# Minibinder edits against an Escherichia coli periplasmic sugar binding transcriptional regulator

The starting design is a 63-residue minibinder that sits against a periplasmic sugar binding transcriptional regulator from Escherichia coli, pairing one strand with a target strand and laying two helices over a target helix. All structures and outcomes here are computed predictions rather than measurements, and real binding may differ.

Target sequence, possibly a single domain: MVNPSWIFSTNYTRAGGYEATKRMLEHQLPRALFATNEQQALGCLRALAEHGLRVPEDVALVCFNATQESAYNVPSLTAVRQPVDKMARAAIDMLKNWDGEVRRVEFEFYLRTGESCGCQGHEVQPEKK

Starting design: PRPMIFVGRDSITVGIRPDDPDVPDDAVELSLEGFVEAMLAYEPDKPEVRRSAAEFRAFIAAR

Predicted starting complex, target first:
Amino acid sequence: MVNPSWIFSTNYTRAGGYEATKRMLEHQLPRALFATNEQQALGCLRALAEHGLRVPEDVALVCFNATQESAYNVPSLTAVRQPVDKMARAAIDMLKNWDGEVRRVEFEFYLRTGESCGCQGHEVQPEKK
Amino acid sequence: PRPMIFVGRDSITVGIRPDDPDVPDDAVELSLEGFVEAMLAYEPDKPEVRRSAAEFRAFIAAR
């Protein structure tokens, strides 16, 4: 399938993301990278910087399941996030009303736009209070 | 792909349902305490998450 390049390491670490990115860059320059977690995305940034590549100007970067810490990175990371507030509410409500059956609930990812994708996201700020 | 949970009496399984049926699900079974910790690690600064975590801990303690 013809898709943007993905960065995945089996240990989900900064070093794993770094090494996977270095290996990819030995073969070709990706237009966009998708890291499977925040730690790997940080490794991606380091490897790209060592190769003289800028994010987002030369390579766009998006990560999955990033914490709020990625909003404070330079560049701030565009992230696909799980709606954990909604997930937690659903779970506690079901447990309080437990009817004896395991229940499955599906949600939607949401995008927290940052600088790393080139989408001009300037409004990422920590939630106050 | 869609995030999902399976809510059981003593555990919550968290996973992502792929849109492509050839892609396997990625799911982790967590104790109720583990789910609270994962929730807080994911979004520690959001007041709604902190309130839900506190409510969850009170529920666990009352069992």

Binder strand 1 runs along target Arg103 to Phe107, while the binder helices cover target Val84 to Lys96. The end of helix 1 and the following loop reach target Asn65, Gln68 and Arg81. Edited residues always belong to the binder.

Mutant 1. I'd call p.Tyr42Phe/p.Glu55Ile/p.Phe56Met a heavy loser for predicted binding. Tyr42 hydrogen-bonds to the backbone of target Gln82, Glu55 forms salt bridges with target Arg89 and Lys96, and Phe56 rests on target Ala91, Ile92 and Leu95. The mutant has no reliable placement, and no one edit can be blamed.

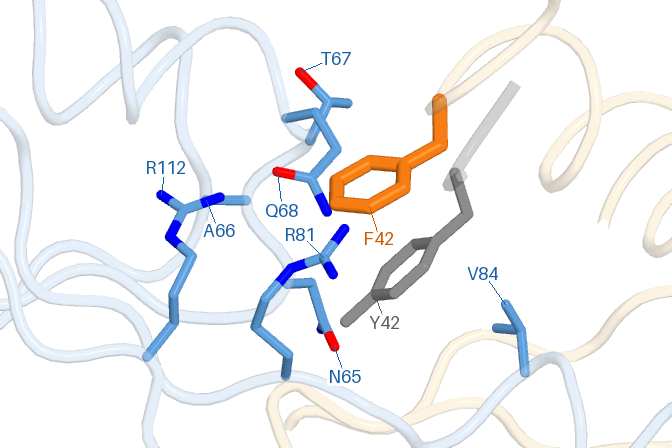
p.Tyr42Phe laid onto the earlier pose near target Asn65, Arg81 and Val84, with the old side chain gray, the new one orange and target residues blue. Only one of the repeated predictions is pictured each time, with dashes for its possible hydrogen bonds; a bond that most other predictions lack is treated as absent in the text.

Mutant 2. The modelled interface after p.Glu43Ile is plausibly far less stable. In the loop after helix 1, Glu43 hydrogen-bonds to target Gln68 and pairs with target Arg81. Isoleucine can do neither with its side chain, which may be why no convincing pose emerges.

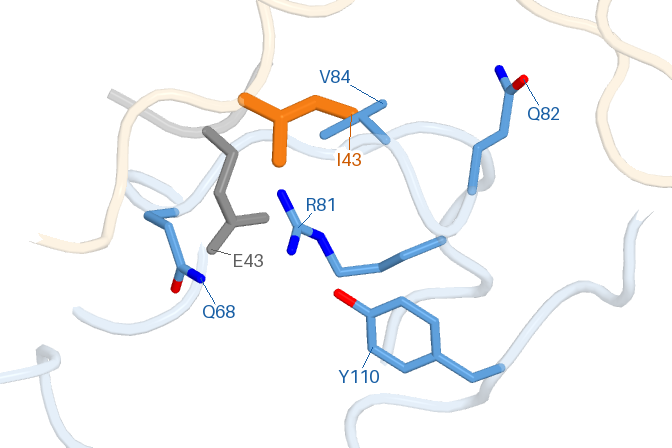
p.Glu43Ile laid onto the earlier pose near target Gln68 and Arg81.

Mutant 3. Set p.Ile16Ser against the starting design, and the mutant is predicted to bind tighter. Ile16, in strand 2, leans on target Phe109, whereas serine makes no consistent contact. The contacts do not explain the gain. This becomes the best design so far.

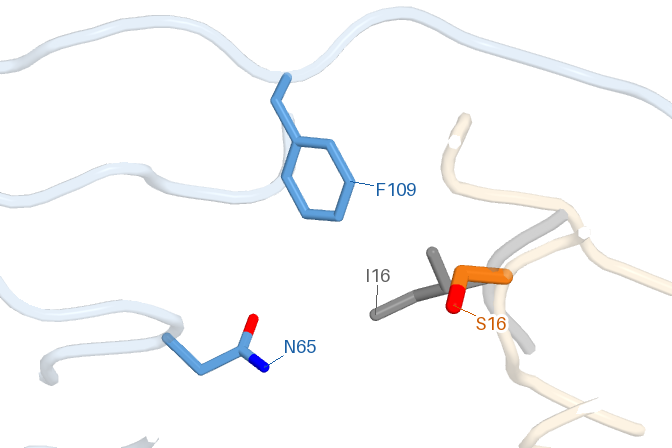
p.Ile16Ser with target Asn65 and Phe109.

Mutant 4. With p.Val7Leu, the prediction is a much poorer binder than the best design so far. Leucine keeps this strand 1 position's contacts with target Ala91, Met94, Leu95 and Arg103 and adds Trp98. Elsewhere, the binder loses its contacts with target Asp85 and its salt bridge to target Arg89, so the longer side chain may unseat the helices.

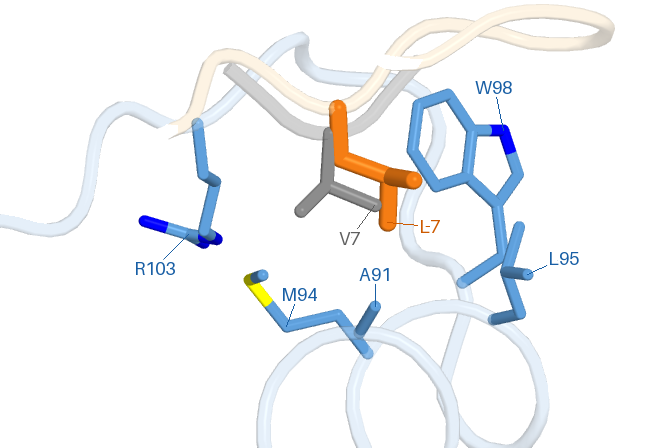
p.Val7Leu with target Met94, Leu95 and Trp98.

Mutant 5. I'd call p.Pro3Leu a loser for predicted binding, by a wide margin. Pro3 nestles among target Gln82, Phe107, Glu108 and Phe109, with a backbone hydrogen bond to Phe107. The mutant cannot be placed with confidence; the compact, rigid ring may help seat the start of strand 1.

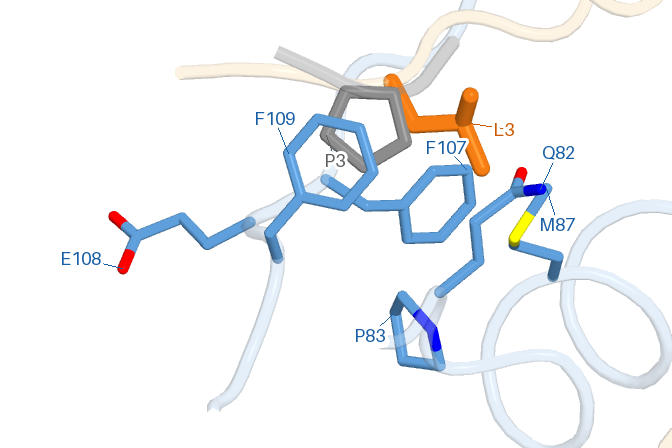
p.Pro3Leu laid onto the earlier pose near target Gln82, Phe107 and Phe109.

Mutant 6. After p.Tyr42Ile, the computed interface is plausibly less stable. At the end of helix 1, Tyr42 touches target Asn65, Arg81, Gln82 and Val84 and hydrogen-bonds to Gln68, Arg81 and Gln82. Isoleucine retains only Val84, apparently lacking the reach and polar tip this site suits.

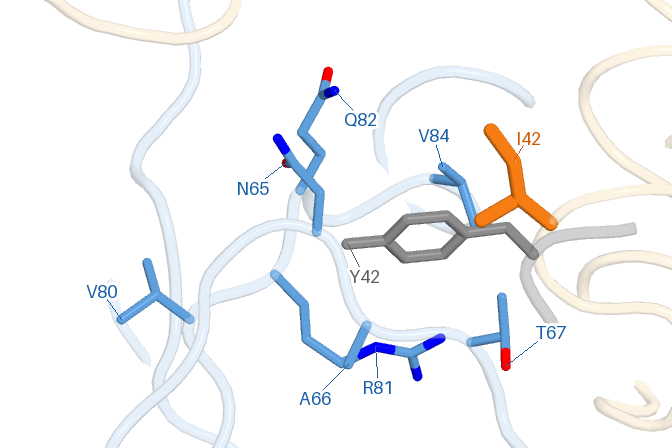
p.Tyr42Ile with target Asn65, Arg81, Gln82 and Val84.

Mutant 7. Comparing p.Tyr42Trp with the best design so far, the mutant is expected to bind more weakly. Tryptophan covers target Asn65, Ala66, Arg81 and Val84 and keeps the backbone bond to Arg81, but the bonds to Gln68 and Gln82 disappear. Aromatic bulk seems no substitute for tyrosine's shape and hydroxyl.

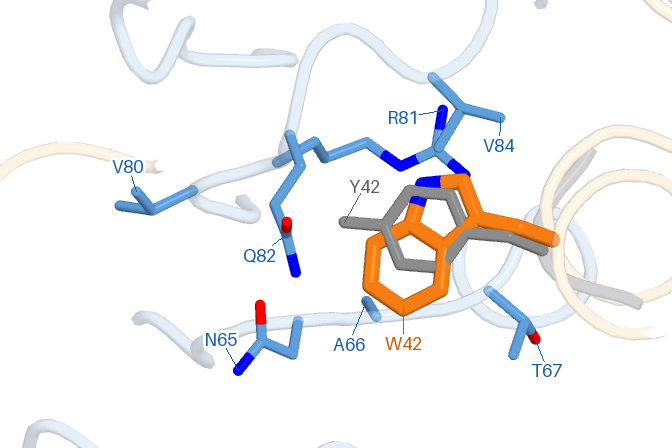
p.Tyr42Trp with target Asn65, Ala66, Arg81 and Gln82.

Mutant 8. p.Phe59Met likely makes a poorer binder, going by the prediction. From helix 2, both residues touch target Ile92, Leu95 and Lys96, but the pose shifts: binder Pro3 leaves target Phe107 for Leu95 and Trp98. A rigid ring may hold the binder in place better than a flexible chain.

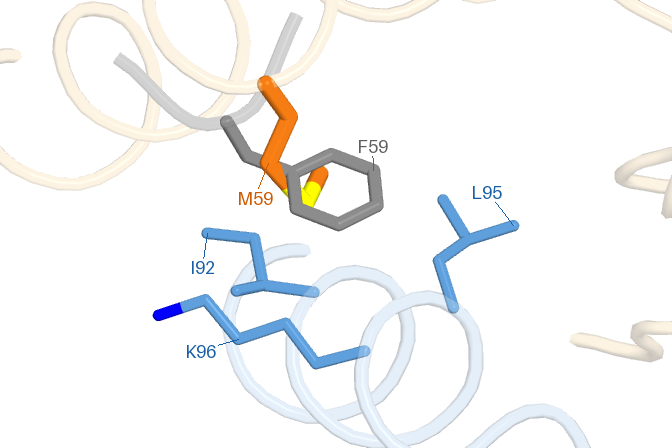
p.Phe59Met with target Ile92, Leu95 and Lys96.

Mutant 9. I'd call p.Glu43Lys a major loser for predicted binding. It replaces the salt bridge to target Arg81 with a like charge, and no dependable pose results. Together with the isoleucine result, this suggests that the negative charge matters.

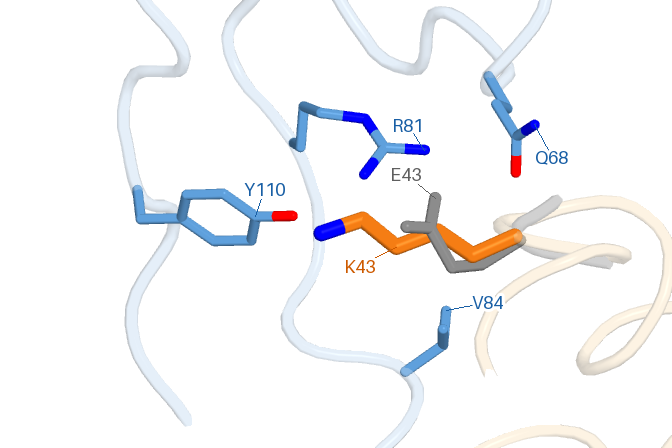
p.Glu43Lys laid onto the earlier pose near target Gln68 and Arg81.

Mutant 10. The predicted interface after p.Ile5Val/p.Phe35Tyr/p.Asp45Ser is plausibly much less stable. Ile5 sits against target Met87, Ala91 and Phe107, Phe35 against target Ala88, and Asp45 hydrogen-bonds to target Gln68. The mutant's placement is uncertain. Reduced packing, an added hydroxyl or the shorter loop side chain could each contribute.

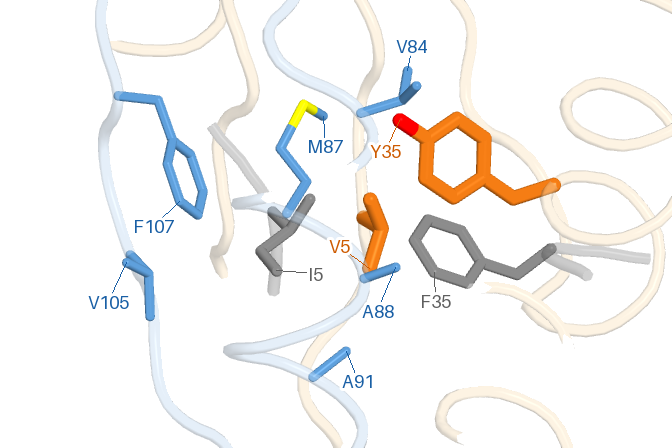
p.Ile5Val/p.Phe35Tyr laid onto the earlier pose near target Met87, Ala88 and Phe107.

Mutant 11. Set p.Arg2Gln/p.Tyr42Trp/p.Glu43Leu against the best design so far, and the mutant is predicted to bind far more weakly. The edits remove the charges that pair with target Glu108 and Arg81, and repeat a tryptophan swap already unfavorable alone. No trustworthy pose remains, and the cost of p.Arg2Gln itself is unknown.

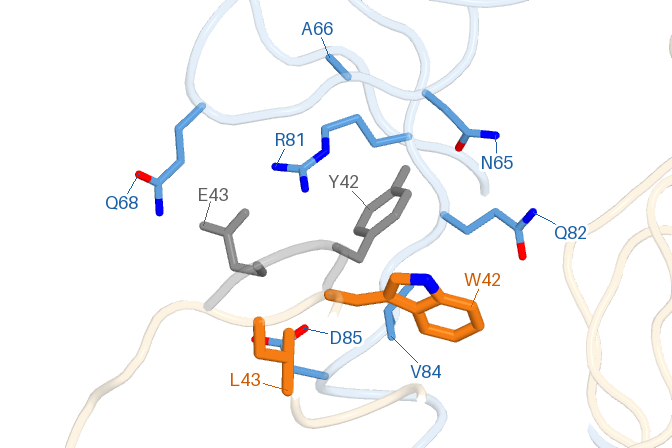
p.Tyr42Trp/p.Glu43Leu with target Asn65, Gln68 and Arg81.

Mutant 12. p.Met39Phe in the binder gives what is likely a far poorer binder in the model. This helix 1 position trades target Ala88 for Val84, while nearby binder Tyr42 loses its backbone bond to target Arg81 and its packing against Gln82. The stiff ring may push the tyrosine out of place.

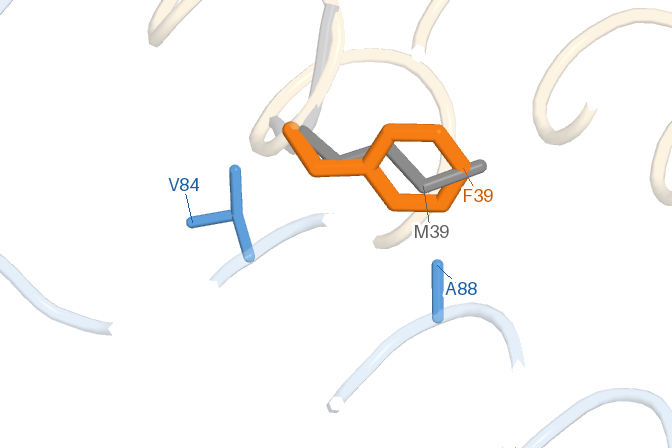
p.Met39Phe with target Val84 and Ala88.

Mutant 13. I'd call p.Phe59Lys a big loser for predicted binding. Phe59 covers target Ile92, Leu95 and Lys96, and with lysine the model finds no convincing arrangement. Lysine lacks the ring, as methionine does, and probably also brings an unwelcome charge beside target Lys96 and the hydrophobic patch.

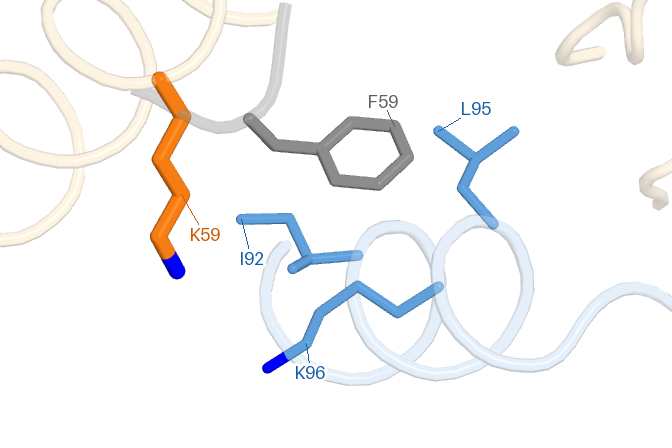
p.Phe59Lys with target Ile92, Leu95 and Lys96.

Mutant 14. With p.Val7Thr, the modelled interface is plausibly less stable. Threonine keeps valine's contacts with target Ala91, Met94, Leu95 and Arg103, but presumably pays for placing a hydroxyl on a hydrophobic surface. Given the leucine result, both size and nonpolar character seem to count.

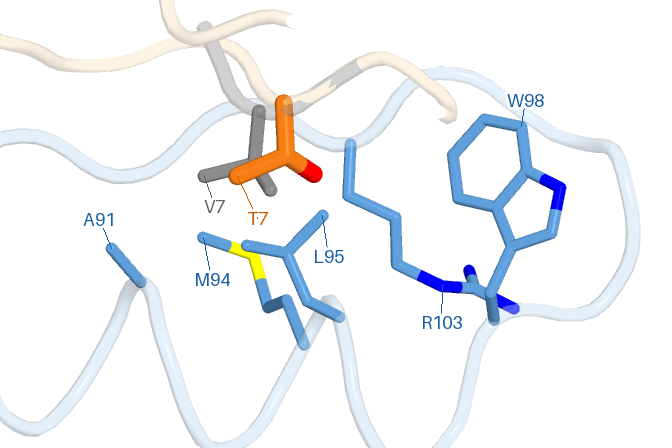
p.Val7Thr with target Ala91, Met94 and Leu95.

Mutant 15. Comparing p.Pro3Met/p.Ile5Val/p.Phe56Ile with the best design so far, the mutant is expected to bind much more weakly. Strand pairing survives, but Met3 loses target Glu108, Val5 loses target Ala91, and Ile56 keeps only target Ile92. Thinner packing may be responsible, though the edits cannot be separated.

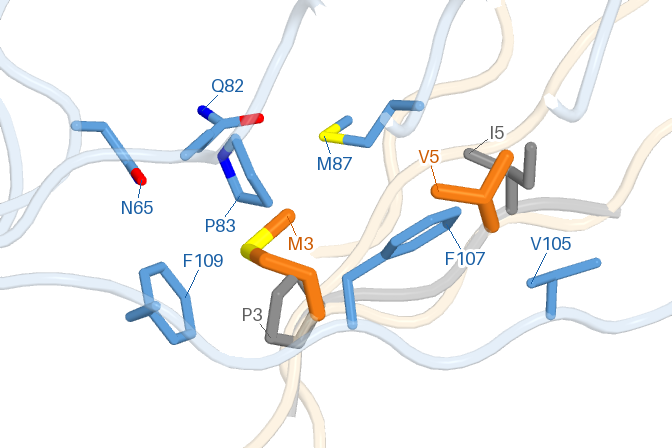
p.Pro3Met/p.Ile5Val with target Gln82, Met87 and Phe107.

Mutant 16. p.Lys46Thr likely makes a better binder, going by the prediction. This loop position exchanges a salt bridge with target Asp85 for a hydrogen bond to target Gln68, and binder Glu43 gains contact with target Val84. The short polar side chain may seat the loop more snugly. The edit joins p.Ile16Ser in the best design so far.

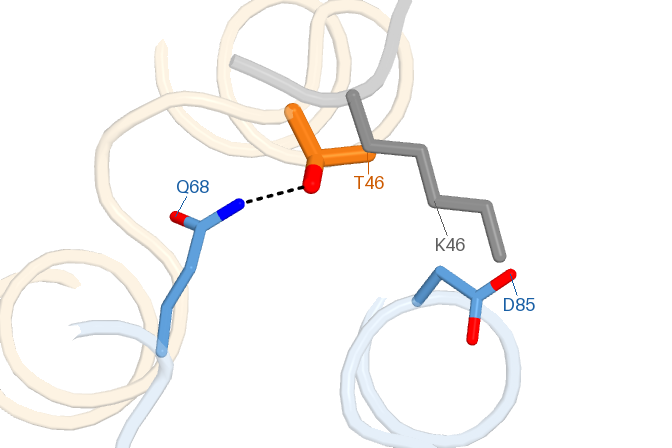
p.Lys46Thr with target Gln68 and Asp85.

Mutant 17. I'd call p.Leu30Ala a severe loser for predicted binding. Leu30, in strand 3, only grazes target Ile7, and alanine has no lasting contact, yet the binder adopts a different pose. Direct contacts do not explain this; leucine may support the binder's own fold.

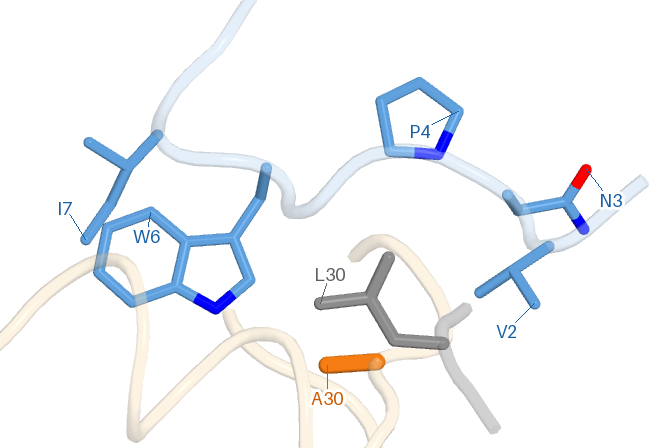
p.Leu30Ala with target Pro4, Trp6 and Ile7.

Mutant 18. The computed interface after p.Phe6Asp/p.Leu32Pro/p.Phe56Ile is plausibly more stable. Asp6 keeps phenylalanine's contacts with target Val102 and Arg104 and adds a salt bridge to Arg104. Pro32 gives up target Leu95, while Ile56 loses target Ala91 but holds Ile92 and Leu95. The new charge pair may help, but no edit is isolated. All three carry forward.

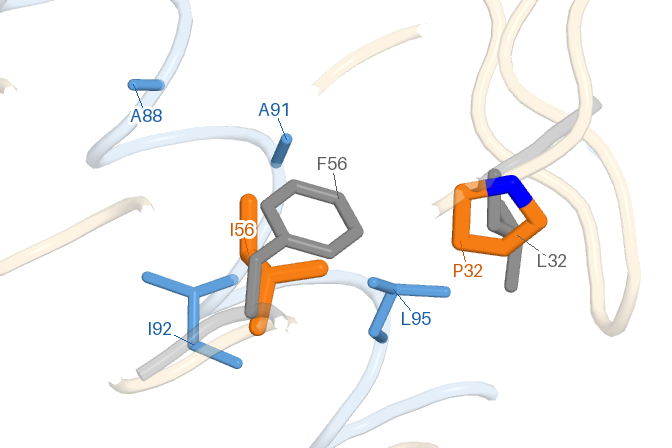
p.Leu32Pro/p.Phe56Ile with target Ala91, Ile92 and Leu95.

Mutant 19. Set p.Ile5Tyr against the best design so far, and the mutant is predicted to bind far more weakly. Ile5 fits among target Met87, Ala90, Ala91 and Phe107 while its backbone pairs with target Val105. The mutant has no credible pose, probably because tyrosine is too large and polar for that space.

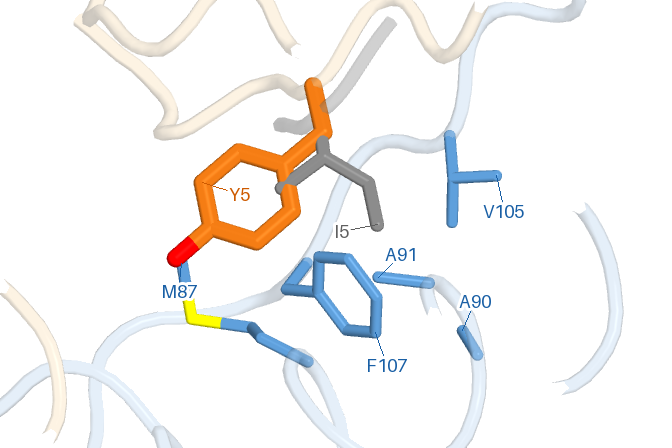
p.Ile5Tyr with target Met87, Ala90, Ala91 and Phe107.

The overall best is mutant 18, carrying p.Phe6Asp/p.Ile16Ser/p.Leu32Pro/p.Lys46Thr/p.Phe56Ile. It is predicted to bind far better than the starting design, with a confidently modelled interface in which binder Ser16 does touch target Phe109.

Final design: PRPMIDVGRDSITVGSRPDDPDVPDDAVELSPEGFVEAMLAYEPDTPEVRRSAAEIRAFIAAR

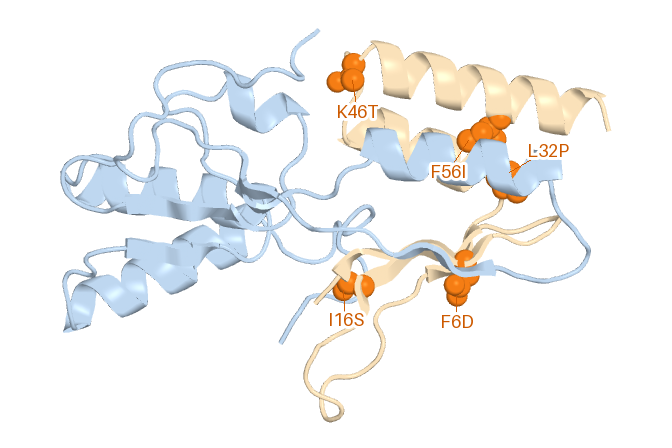
The final complex, with the target pale blue, the binder pale orange and side chains that differ from the start as orange spheres.

Against this target, the predictions favor a binder strand paired with target Arg103, Val105 and Phe107, with closely sized nonpolar side chains: Pro3 by target Phe107 and Phe109, Ile5 by Met87 and Ala91, and Val7 by Met94 and Leu95. Over target Ile92, Leu95 and Lys96, they favor the ring of binder Phe59.

At the polar end, they favor binder Tyr42 bonding to the backbone of target Gln82, a flexible Met39 nearby, acidic Glu43 facing target Arg81, and short, polar Thr46 by target Gln68. The final design also pairs binder Asp6 with target Arg104 and binder Glu55 with target Arg89 and Lys96, although neither is tested alone.

The predictions argue against extra bulk at binder positions 3, 5, 7 and 39, hydroxyls at 5 and 7, replacing Tyr42 or Phe59, removing the charge of Glu43, and trimming Leu30. Above all, they disfavor lysine facing target Arg81 or Lys96, and added contacts that come at the expense of the surrounding fit.